# Substitutions in a nanobody against the repressor yvoA

The target was the HTH-type transcriptional repressor yvoA from Actinomyces.

Target sequence: MSAYVPVRGAEGREVSQTRGMTTSARLRISLDSSSPEPVFSQICSAISSEVTFGRLQPGMRLPTTRALAAELQVAVNTVAKVYRELEIAGFVEGRGRQGTFIVDQSGTAGEREALRFTTSMRDLGLTREQALALVERAWG

Starting nanobody (the binder, numbered sequentially rather than by an antibody scheme): QLQLVESGGGLVQAGGSLRLSCTASGSTDGWGWFRQGPGKEREFVAVINRDGSNTYYVDSVKGRFTISRDNAKNTLYLQMNSLKSEDTAVYYCAAARDRFSPVLYWGKGTRVTVSS

Modelled complex:
Amino acid sequence: MSAYVPVRGAEGREVSQTRGMTTSARLRISLDSSSPEPVFSQICSAISSEVTFGRLQPGMRLPTTRALAAELQVAVNTVAKVYRELEIAGFVEGRGRQGTFIVDQSGTAGEREALRFTTSMRDLGLTREQALALVERAWG
Amino acid sequence: QLQLVESGGGLVQAGGSLRLSCTASGSTDGWGWFRQGPGKEREFVAVINRDGSNTYYVDSVKGRFTISRDNAKNTLYLQMNSLKSEDTAVYYCAAARDRFSPVLYWGKGTRVTVSS
């Protein structure tokens, strides 16, 4: 059984408190084929809006890429790209076999920018030392 | 800096309606409303994504409140119907500047008072 329990300090938001079950995010995404926005952009905006405004809370697990792709009737690669971009932007994080989870948005802007930077540098194949050197050069 | 200005608040009898507006100084991605009632913490009310295709509401306002946006006018709306005394609050407009910004910009709020 999955049940939501209000979180202290954020009254009015649902927080699932399961009796032995993991809380999973239920995405309610409607794609508009008449929109000038590409499907990729629509999915990104839908998820990031819900994270930033608090419906998707830290610790919630997103559907697998295959599950969401099936629900939305889009290619799995499209959803995989969405999750990757959200991770680069600091909204979610992959935890291997455990899945993809919403991250806490309450950190300082500096901490979030650092996470975005390091994620981007690793994706480009840079080592920690190389990334630090780039920061030193850019700092001016 | 994105600037947000709310309007449309006021005094209304229970069962009545109000329409709130929020004008932004530039484009927005996620855009929505929060409210803070007397002696309460600020709570989420509703949010709409960039193209208006996805909306989400707190359960207490579902079926009574409708969020919408007009991107040509950089304006967000909240149509509030069947108002109840517990809807009394200062209503705040909040927006993300772009799809990947984790920071919300806030308006100064507009007061809604629902009398019995």
């Amino acid at each position: 059984m999955s049940a939501y329990v209000p979180v202290r300090g954020a009254e009015g938001r649902e927080v699932s408190q399961t009796r032995g079950m993991t809380t999973s995010a239920r995405l309610r995404i409607s794609l508009d084929s008449s929109s000038p926005e590409p499907v990729f952009s629509q999915i990104c905006s839908a998820i990031s809006s819900e994270v930033t405004f608090g419906r998707l809370q830290p610790g919630m697990r997103l559907p697998t890429t295959r599950a969401l792709a099936a629900e939305l009737q889009v290619a799995v690669n499209t959803v995989a790209k969405v999750y990757r971009e959200l991770e680069i932007a600091g909204f979610v994080e992959g935890r291997g076999r455990q899945g993809t989870f919403i991250v806490d948005q309450s950190g300082t802007a500096g901490e979030r920018e650092a996470l975005r930077f390091t994620t981007s540098m690793r994706d480009l194949g840079l080592t920690r030392e190389q990334a630090l050197a780039l920061v030193e050069r850019a700092w001016g | 800096q994105l600037q947000l200005v709310e309007s449309g608040g006021g005094l209304v009898q229970a069962g009545g309606s109000l329409r709130l507006s929020c004008t932004a100084s530039g484009s927005t991605d996620g855009w929505g409303w929060f409210r803070q009632g007397p002696g309460k913490e600020r709570e989420f009310v509703a949010v709409i994504n960039r193209d208006g295709s996805n909306t989400y509401y707190v359960d207490s306002v579902k079926g009574r409140f409708t969020i919408s946006r007009d991107n040509a006018k950089n304006t967000l709306y909240l149509q509030m119907n069947s108002l109840k005394s517990e809807d009394t609050a200062v209503y705040y407009c909040a927006a993300a500047r772009d799809r990947f910004s984790p920071v919300l910009y806030w308006g100064k709020g507009t007061r809604v008072t629902v009398s019995s």

Nothing here was measured; every structure and every outcome is a computed prediction.

1. The first design combined D29Y/W31V/F100L. In the starting binder, D29 hydrogen-bonded to target S45, W31 grazed target F53, and F100 lay against target C44, E85, A89 and F91. The variant came out behind in the prediction, so the start remained the working design. It could not be placed reliably on the target, which left no new contacts to read and no way to divide the blame.

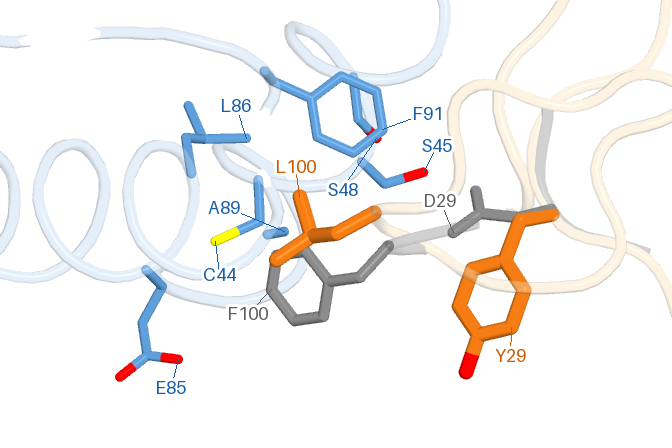
F100L and D29Y overlaid on the earlier pose near target C44, S45, E85 and F91, with old side chains gray, new ones orange and target residues blue. Each close-up shows one of several predicted models, with close polar atoms joined by dashes; the text goes by what most predictions agree on, which may be fewer bonds.

2. Y56T shortened a binder tyrosine that rested against target R55. The substitution was predicted to be neutral and was not kept. T56 still touched target R55, while contacts elsewhere shifted: binder F44 reached that arginine too, for example, and binder D29 lost its hydrogen bond to target S45. The aromatic ring seemed dispensable in this setting.

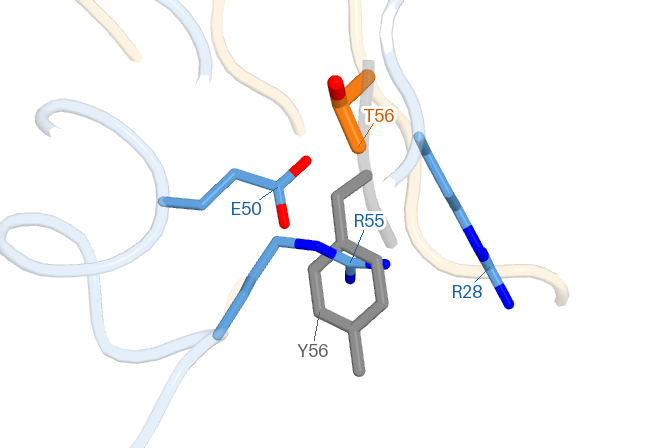
Y56T beside target R28, E50 and R55.

3. D51N turned a binder carboxylate, hydrogen-bonded to target S35, into an uncharged amide of similar size. This variant was predicted to bind better and became the working design. N51 hydrogen-bonded to target Q42 instead, and binder R99 lost its bond to target S41. With target D32 and E37 nearby, removing a negative charge plausibly eased repulsion while preserving the ability to form hydrogen bonds.

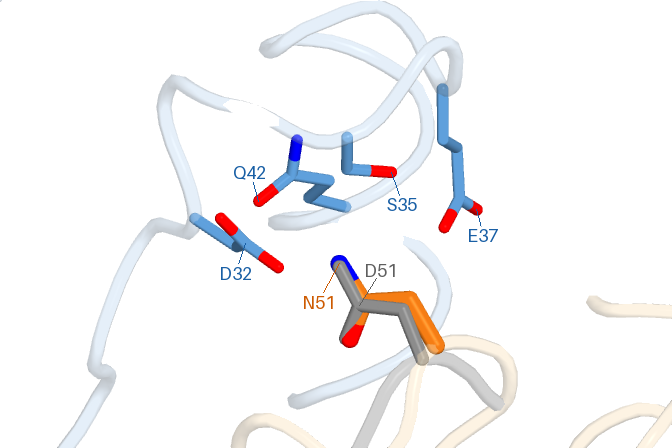
D51N among target D32, S35, E37 and Q42.

4. D29Y, now on its own, replaced the binder aspartate that hydrogen-bonded to target S45. The design was inferior by the score, and D29 stayed. The tyrosine only brushed that serine. Binder R50 also lost its backbone hydrogen bond to target S45, and binder N51 its bond to target Q42. New bonds to target S41 and T52 apparently did not compensate, suggesting that a short polar group suited this spot better than a bulky ring.

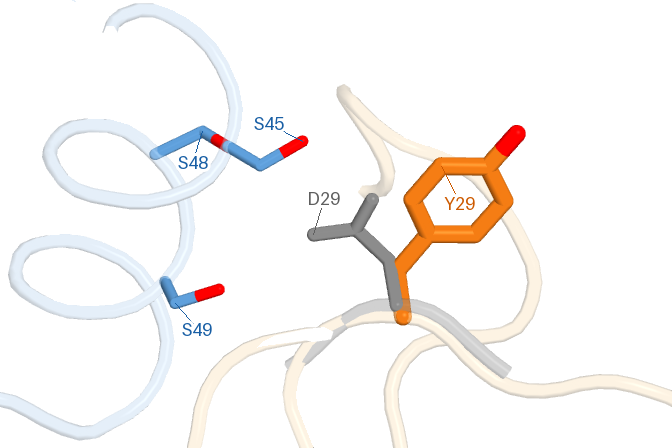
D29Y next to target S45, S48 and S49.

5. R50K/A94G/S101G altered three binder residues: R50, whose backbone hydrogen-bonded to target S45; A94, which sat against target F53; and S101, in light contact with target T52 and F91. The combination was predicted to be strongly deleterious and was dropped. No dependable binding arrangement emerged. The glycines may have removed packing and loosened the binder's long third loop, although no substitution was isolated.

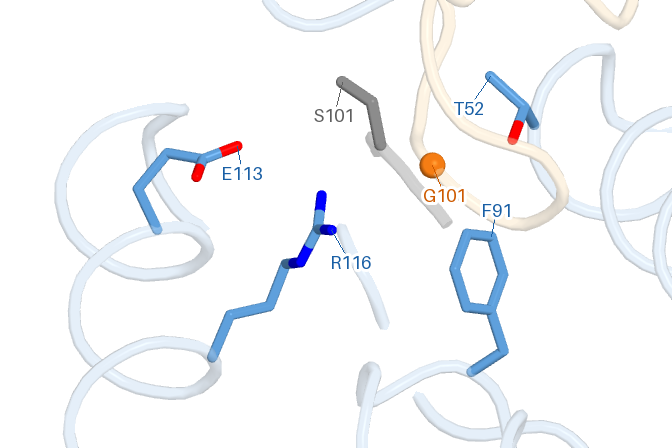
S101G overlaid on the earlier pose, with target T52, F91, E113 and R116.

6. R99V put a small branched side chain in place of a binder arginine that lay along target S41, C44 and S45 and bonded through its backbone to target S48. It came out ahead in the prediction and joined D51N in the working design. V99 kept the backbone bond and the contacts with target C44 and S45. Since it gained no new partner, one possible explanation is that this face of the helix preferred a compact nonpolar group to a long, flexible, charged one.

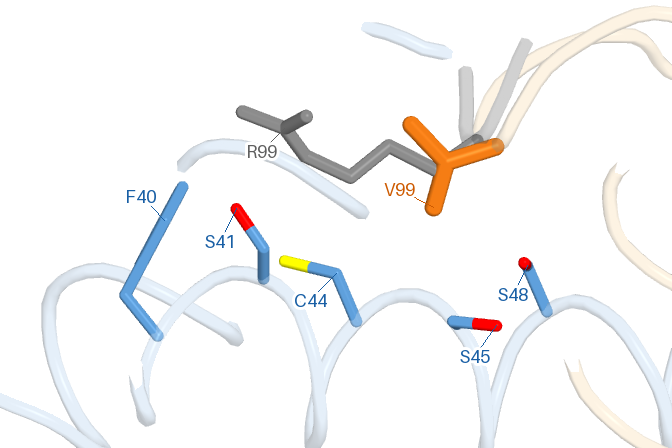
R99V against target S41, C44, S45 and S48.

7. The next design was V47T/N49R/Y105L. Binder V47 had pressed on target F53, binder N49 had lightly touched target Q42, S45, A46 and S49, and binder Y105 had no consistent partner. Predicted binding was much worse, and the working design stood. T47 still met target F53, and L105 remained without a steady contact. R49 hydrogen-bonded to the target backbone at S30 and Q42 and touched target A46, but the hydrogen bonds of binder R50 and S53 disappeared, as did the contact of binder A94 with target F53. The arginine may have crowded its neighbours, or the threonine's hydroxyl may have suited the ring poorly.

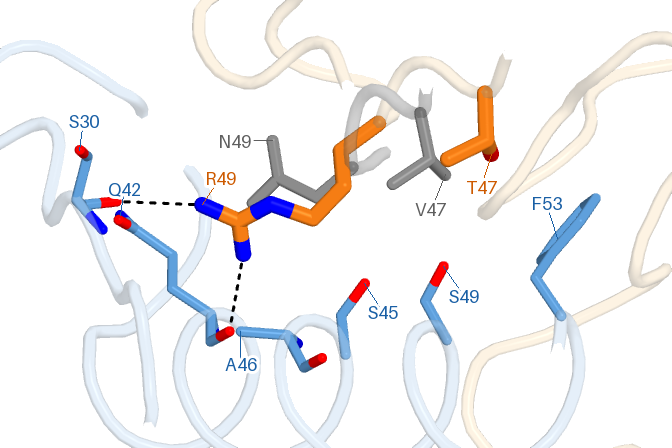
N49R and V47T with target S30, Q42, A46 and F53.

8. G32F added an aromatic ring at a binder glycine that just reached target F53. The design fell far behind in the prediction, so the glycine was retained. The model gave no trustworthy placement for the variant. A likely reading is that the absence of a side chain here left room for the target's own ring.

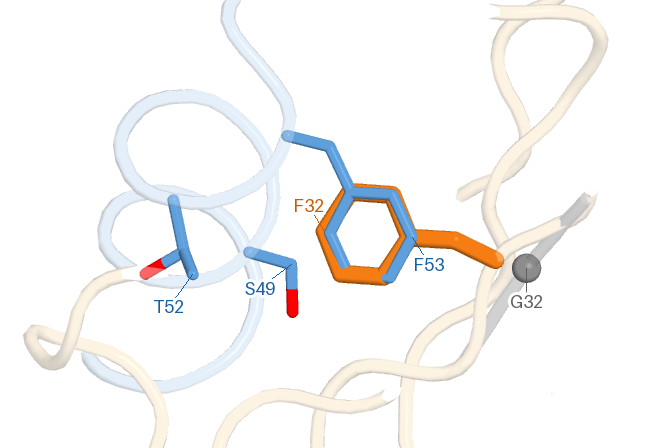
G32F overlaid on the earlier pose, near target S49, T52 and F53.

9. A94W exchanged a binder methyl group lying against target F53 for a large indole. By the score it was far inferior, and it was set aside. The complex could not be modelled with confidence, but the tryptophan probably overfilled the hollow that binder F34, F44, V47, A94 and L104 formed around target F53.

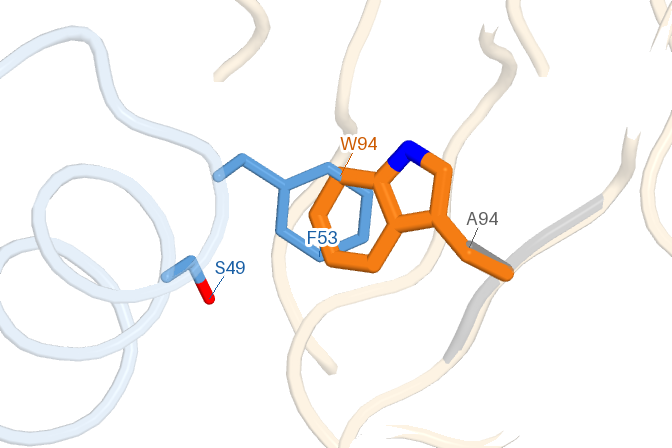
A94W overlaid on the earlier pose, beside target S49 and F53.

10. G30N introduced an amide at a binder glycine that skimmed target S49 and F53. This variant was predicted to bind much worse and was not carried forward. Its position on the target was uncertain, so contacts could not explain the result. The loop may have needed either the close approach or the unusual backbone angles that glycine allows.

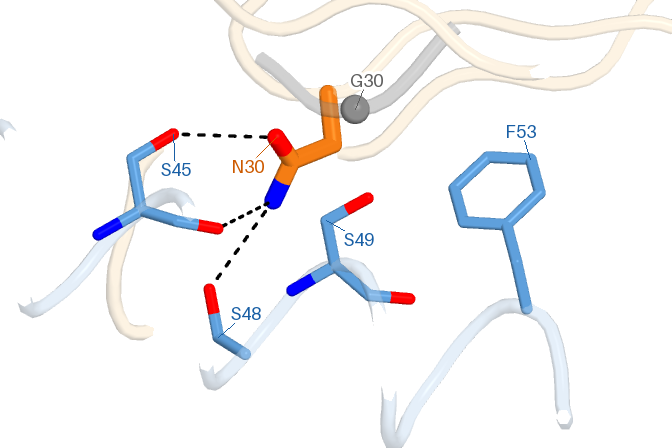
G30N near target S45, S48, S49 and F53.

11. N49D/V99L/F100L changed binder N49, in faint contact with target Q42, S45, A46 and S49; binder V99, on target C44 and S45 with a backbone bond to S48; and binder F100, then on target C44, E85, L86 and A89. The design came out far ahead in the prediction, and all three substitutions entered the working design. D49 settled against target S45. L99 covered target S41, C44 and S45 without the backbone bond, and L100 met target C44, E85, L86 and F91. Binder N51 gained a hydrogen bond to target E37, while binder S53 lost its bond to target S30. The leucines may have fitted the surface around target C44 more closely, but the credit belonged to the set: F100L had also been part of design 1.

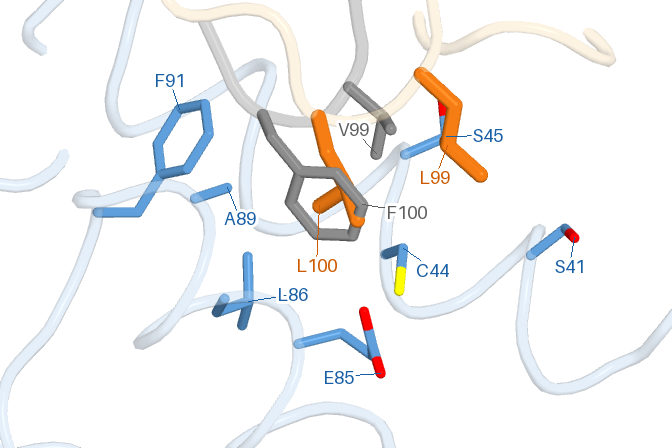
F100L and V99L against target S41, C44, S45, E85, L86 and F91.

12. G32W placed a tryptophan at the binder glycine bordering target F53. The substitution was predicted to be highly deleterious, leaving the working design unchanged. As with phenylalanine at this position, no reliable complex was obtained. Both results pointed to a lack of room for a ring, though neither tested a small side chain.

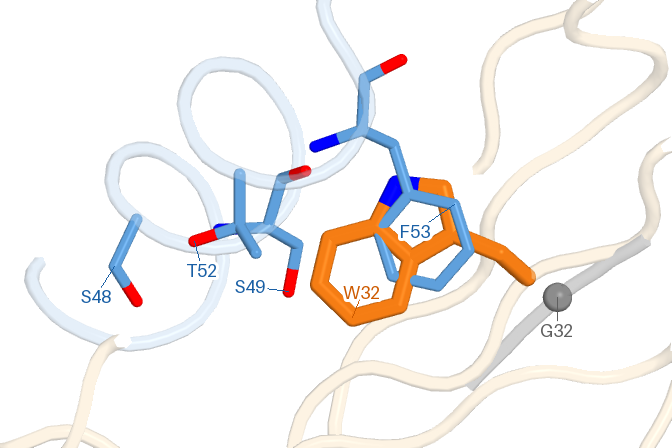
G32W overlaid on the earlier pose, with target S48, S49, T52 and F53.

13. S53L replaced a binder serine that by then only grazed target S30 and D32. The design came out about level in the prediction, and the serine stayed. L53 lay along target S30, L31 and D32. Added contact thus brought no evident benefit, perhaps because this partly polar loop offered little nonpolar surface to bury.

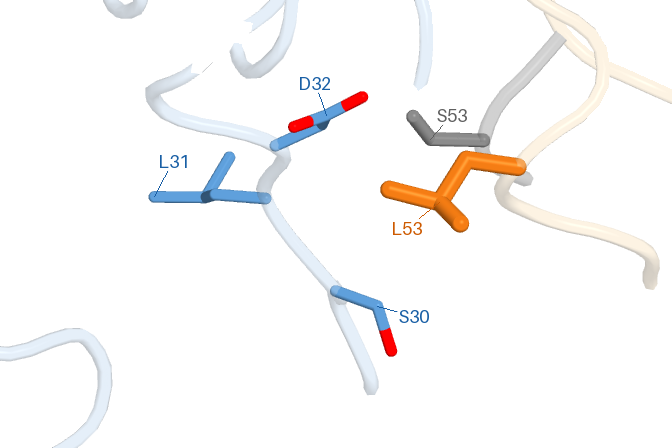
S53L along target S30, L31 and D32.

14. L99E swapped the binder leucine on target S41, C44 and S45 for a glutamate. It was predicted to bind worse and was not adopted. E99 touched target C44 and S45 and regained the backbone bond to target S48, and binder R50 formed a salt bridge with target E37. However, binder N54 lost contact with target A46, and binder L100 traded target F91 for A89. Together with R99V, this suggested that a charge of either sign was less welcome here than a nonpolar group, possibly because charges are costly to strip of water.

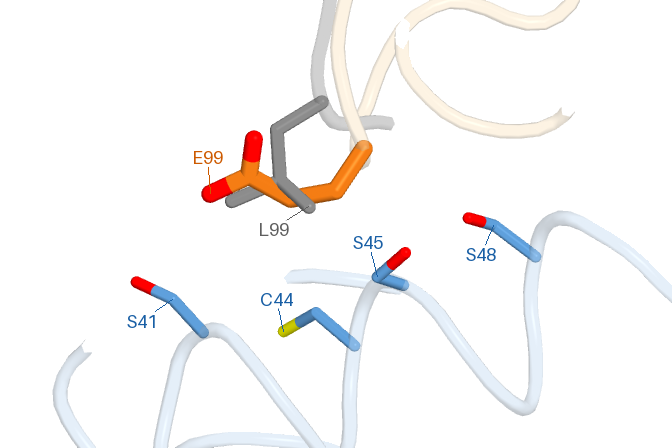
L99E facing target S41, C44, S45 and S48.

15. W31M/D49N/S53R involved binder W31, at the edge of target F53; binder D49, against target S45; and binder S53, lightly touching target S30 and D32. The result was inferior by the score, and none of the three was kept. M31 remained marginal, N49 rested on target A46, and R53 touched target S30 and formed a salt bridge with target D32. Meanwhile binder N51 lost its hydrogen bond to target E37, and binder Y56 its hold on target R28 and E50. Those losses may have outweighed the salt bridge, but they could not be assigned to one substitution.

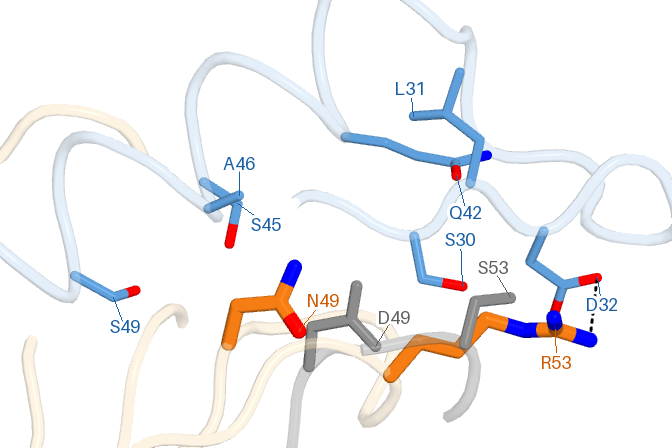
D49N and S53R with target S30, D32, S45 and A46.

16. In V47M/S53D/Y56M, the binder's old valine had touched target F53 and its serine had skirted target S30 and D32. Its tyrosine had hydrogen-bonded to the backbone of target R28 while leaning on target E50 and R55. The design finished far behind in the prediction and was discarded. M47 spread over target S49, E50 and F53, D53 sat close to the like-charged target D32, and M56 kept only target R55. Binder D49, N54 and A94 lost packing as well. Crowding and charge repulsion were both plausible contributors.

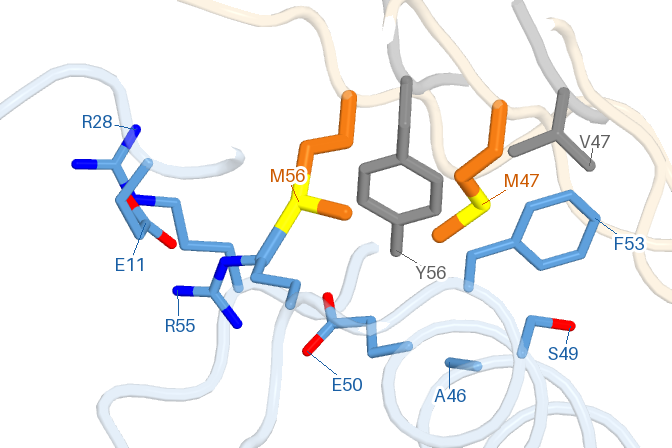
Y56M and V47M near target R28, S49, E50, F53 and R55.

17. D49Y enlarged the binder aspartate that rested on target S45. Binding was predicted to be much worse, so D49 remained. The tyrosine reached target A46, S49 and E50 and hydrogen-bonded to that glutamate. In exchange, binder R50 lost its backbone bond to target S45, binder N54 left target A46, and binder A94 left target F53. The resemblance to design 7, with arginine here, suggested that a large residue at binder position 49 made its own contacts at its neighbours' expense.

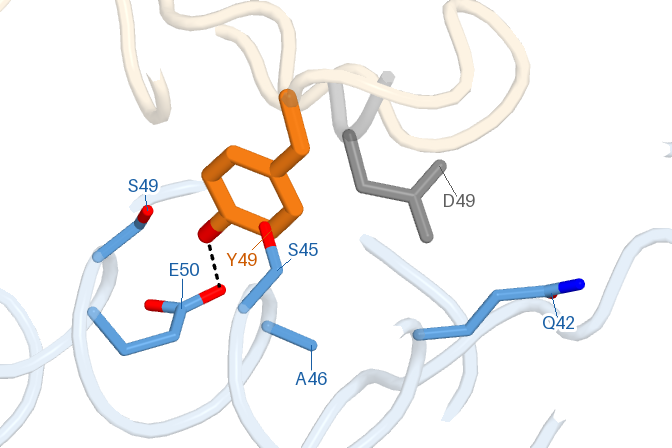
D49Y among target S45, A46, S49 and E50.

18. V47S substituted a small polar residue for the binder valine against target F53. It was far inferior by the score, and the working design kept its valine. S47 still touched the ring, but the nanobody shifted on the target, and binder D29, D49 and R50 each lost an interaction with target S45. The valine's branched nonpolar shape probably helped to seat target F53 and so align the rest of the interface.

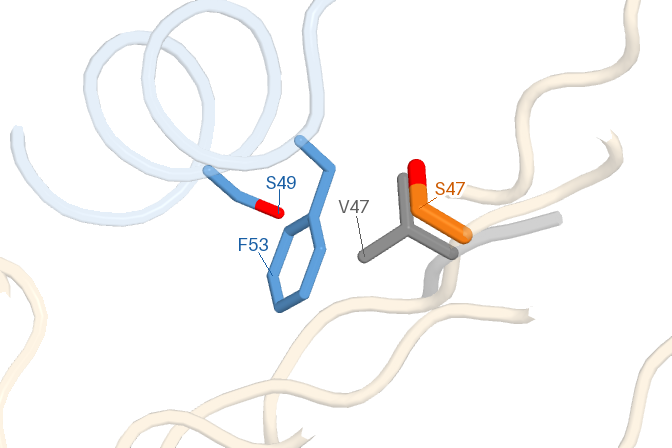
V47S beside target S49 and F53.

The best design overall was design 11, which carried N49D/D51N/R99L/F100L relative to the start. It was predicted to bind far better than the starting nanobody, and its interface was modelled with confidence.

Final sequence: QLQLVESGGGLVQAGGSLRLSCTASGSTDGWGWFRQGPGKEREFVAVIDRNGSNTYYVDSVKGRFTISRDNAKNTLYLQMNSLKSEDTAVYYCAAARDLLSPVLYWGKGTRVTVSS

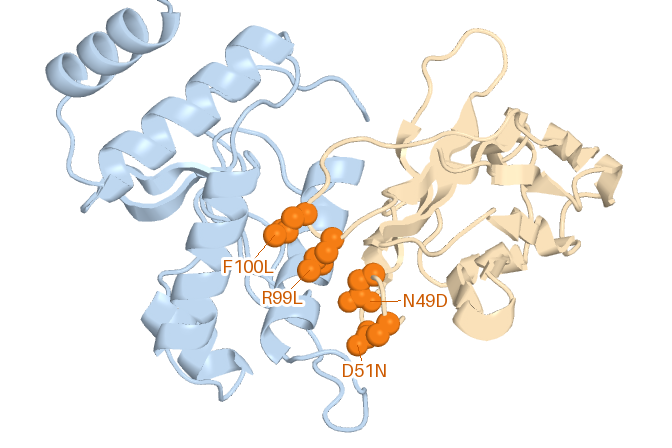
The whole final complex, with the target pale blue, the binder pale orange and the side chains of N49D/D51N/R99L/F100L as orange spheres.

For this target, the predictions favored a snug nonpolar pocket for target F53, built from binder F34, F44, V47, A94 and L104. They supported keeping valine at binder position 47, alanine at 94 and glycine at 30 and 32. Serine at 47, asparagine at 30 and aromatic rings at 32 or 94 each carried a large predicted cost.

Around target C44 and F91, the predictions favored nonpolar cover from binder L99, L100 and P102. The evidence was clearest at binder position 99, where aliphatic residues beat charged ones; leucine at 100 came out ahead only as part of a set. Target S45 was best served by the short side chains of binder D29 and D49 and the backbone of binder R50, with tyrosine disfavored in place of either aspartate.

Near the acidic target residues D32 and E37, the predictions preferred a neutral amide to a carboxylate at binder position 51. Binder N54 held the adjoining target loop at I29 and S30, while binder positions 53 and 56 each tolerated a single substitution without gain. Throughout, the predictions counseled against buying a new hydrogen bond or salt bridge at the price of the existing fit around target S45 and F53.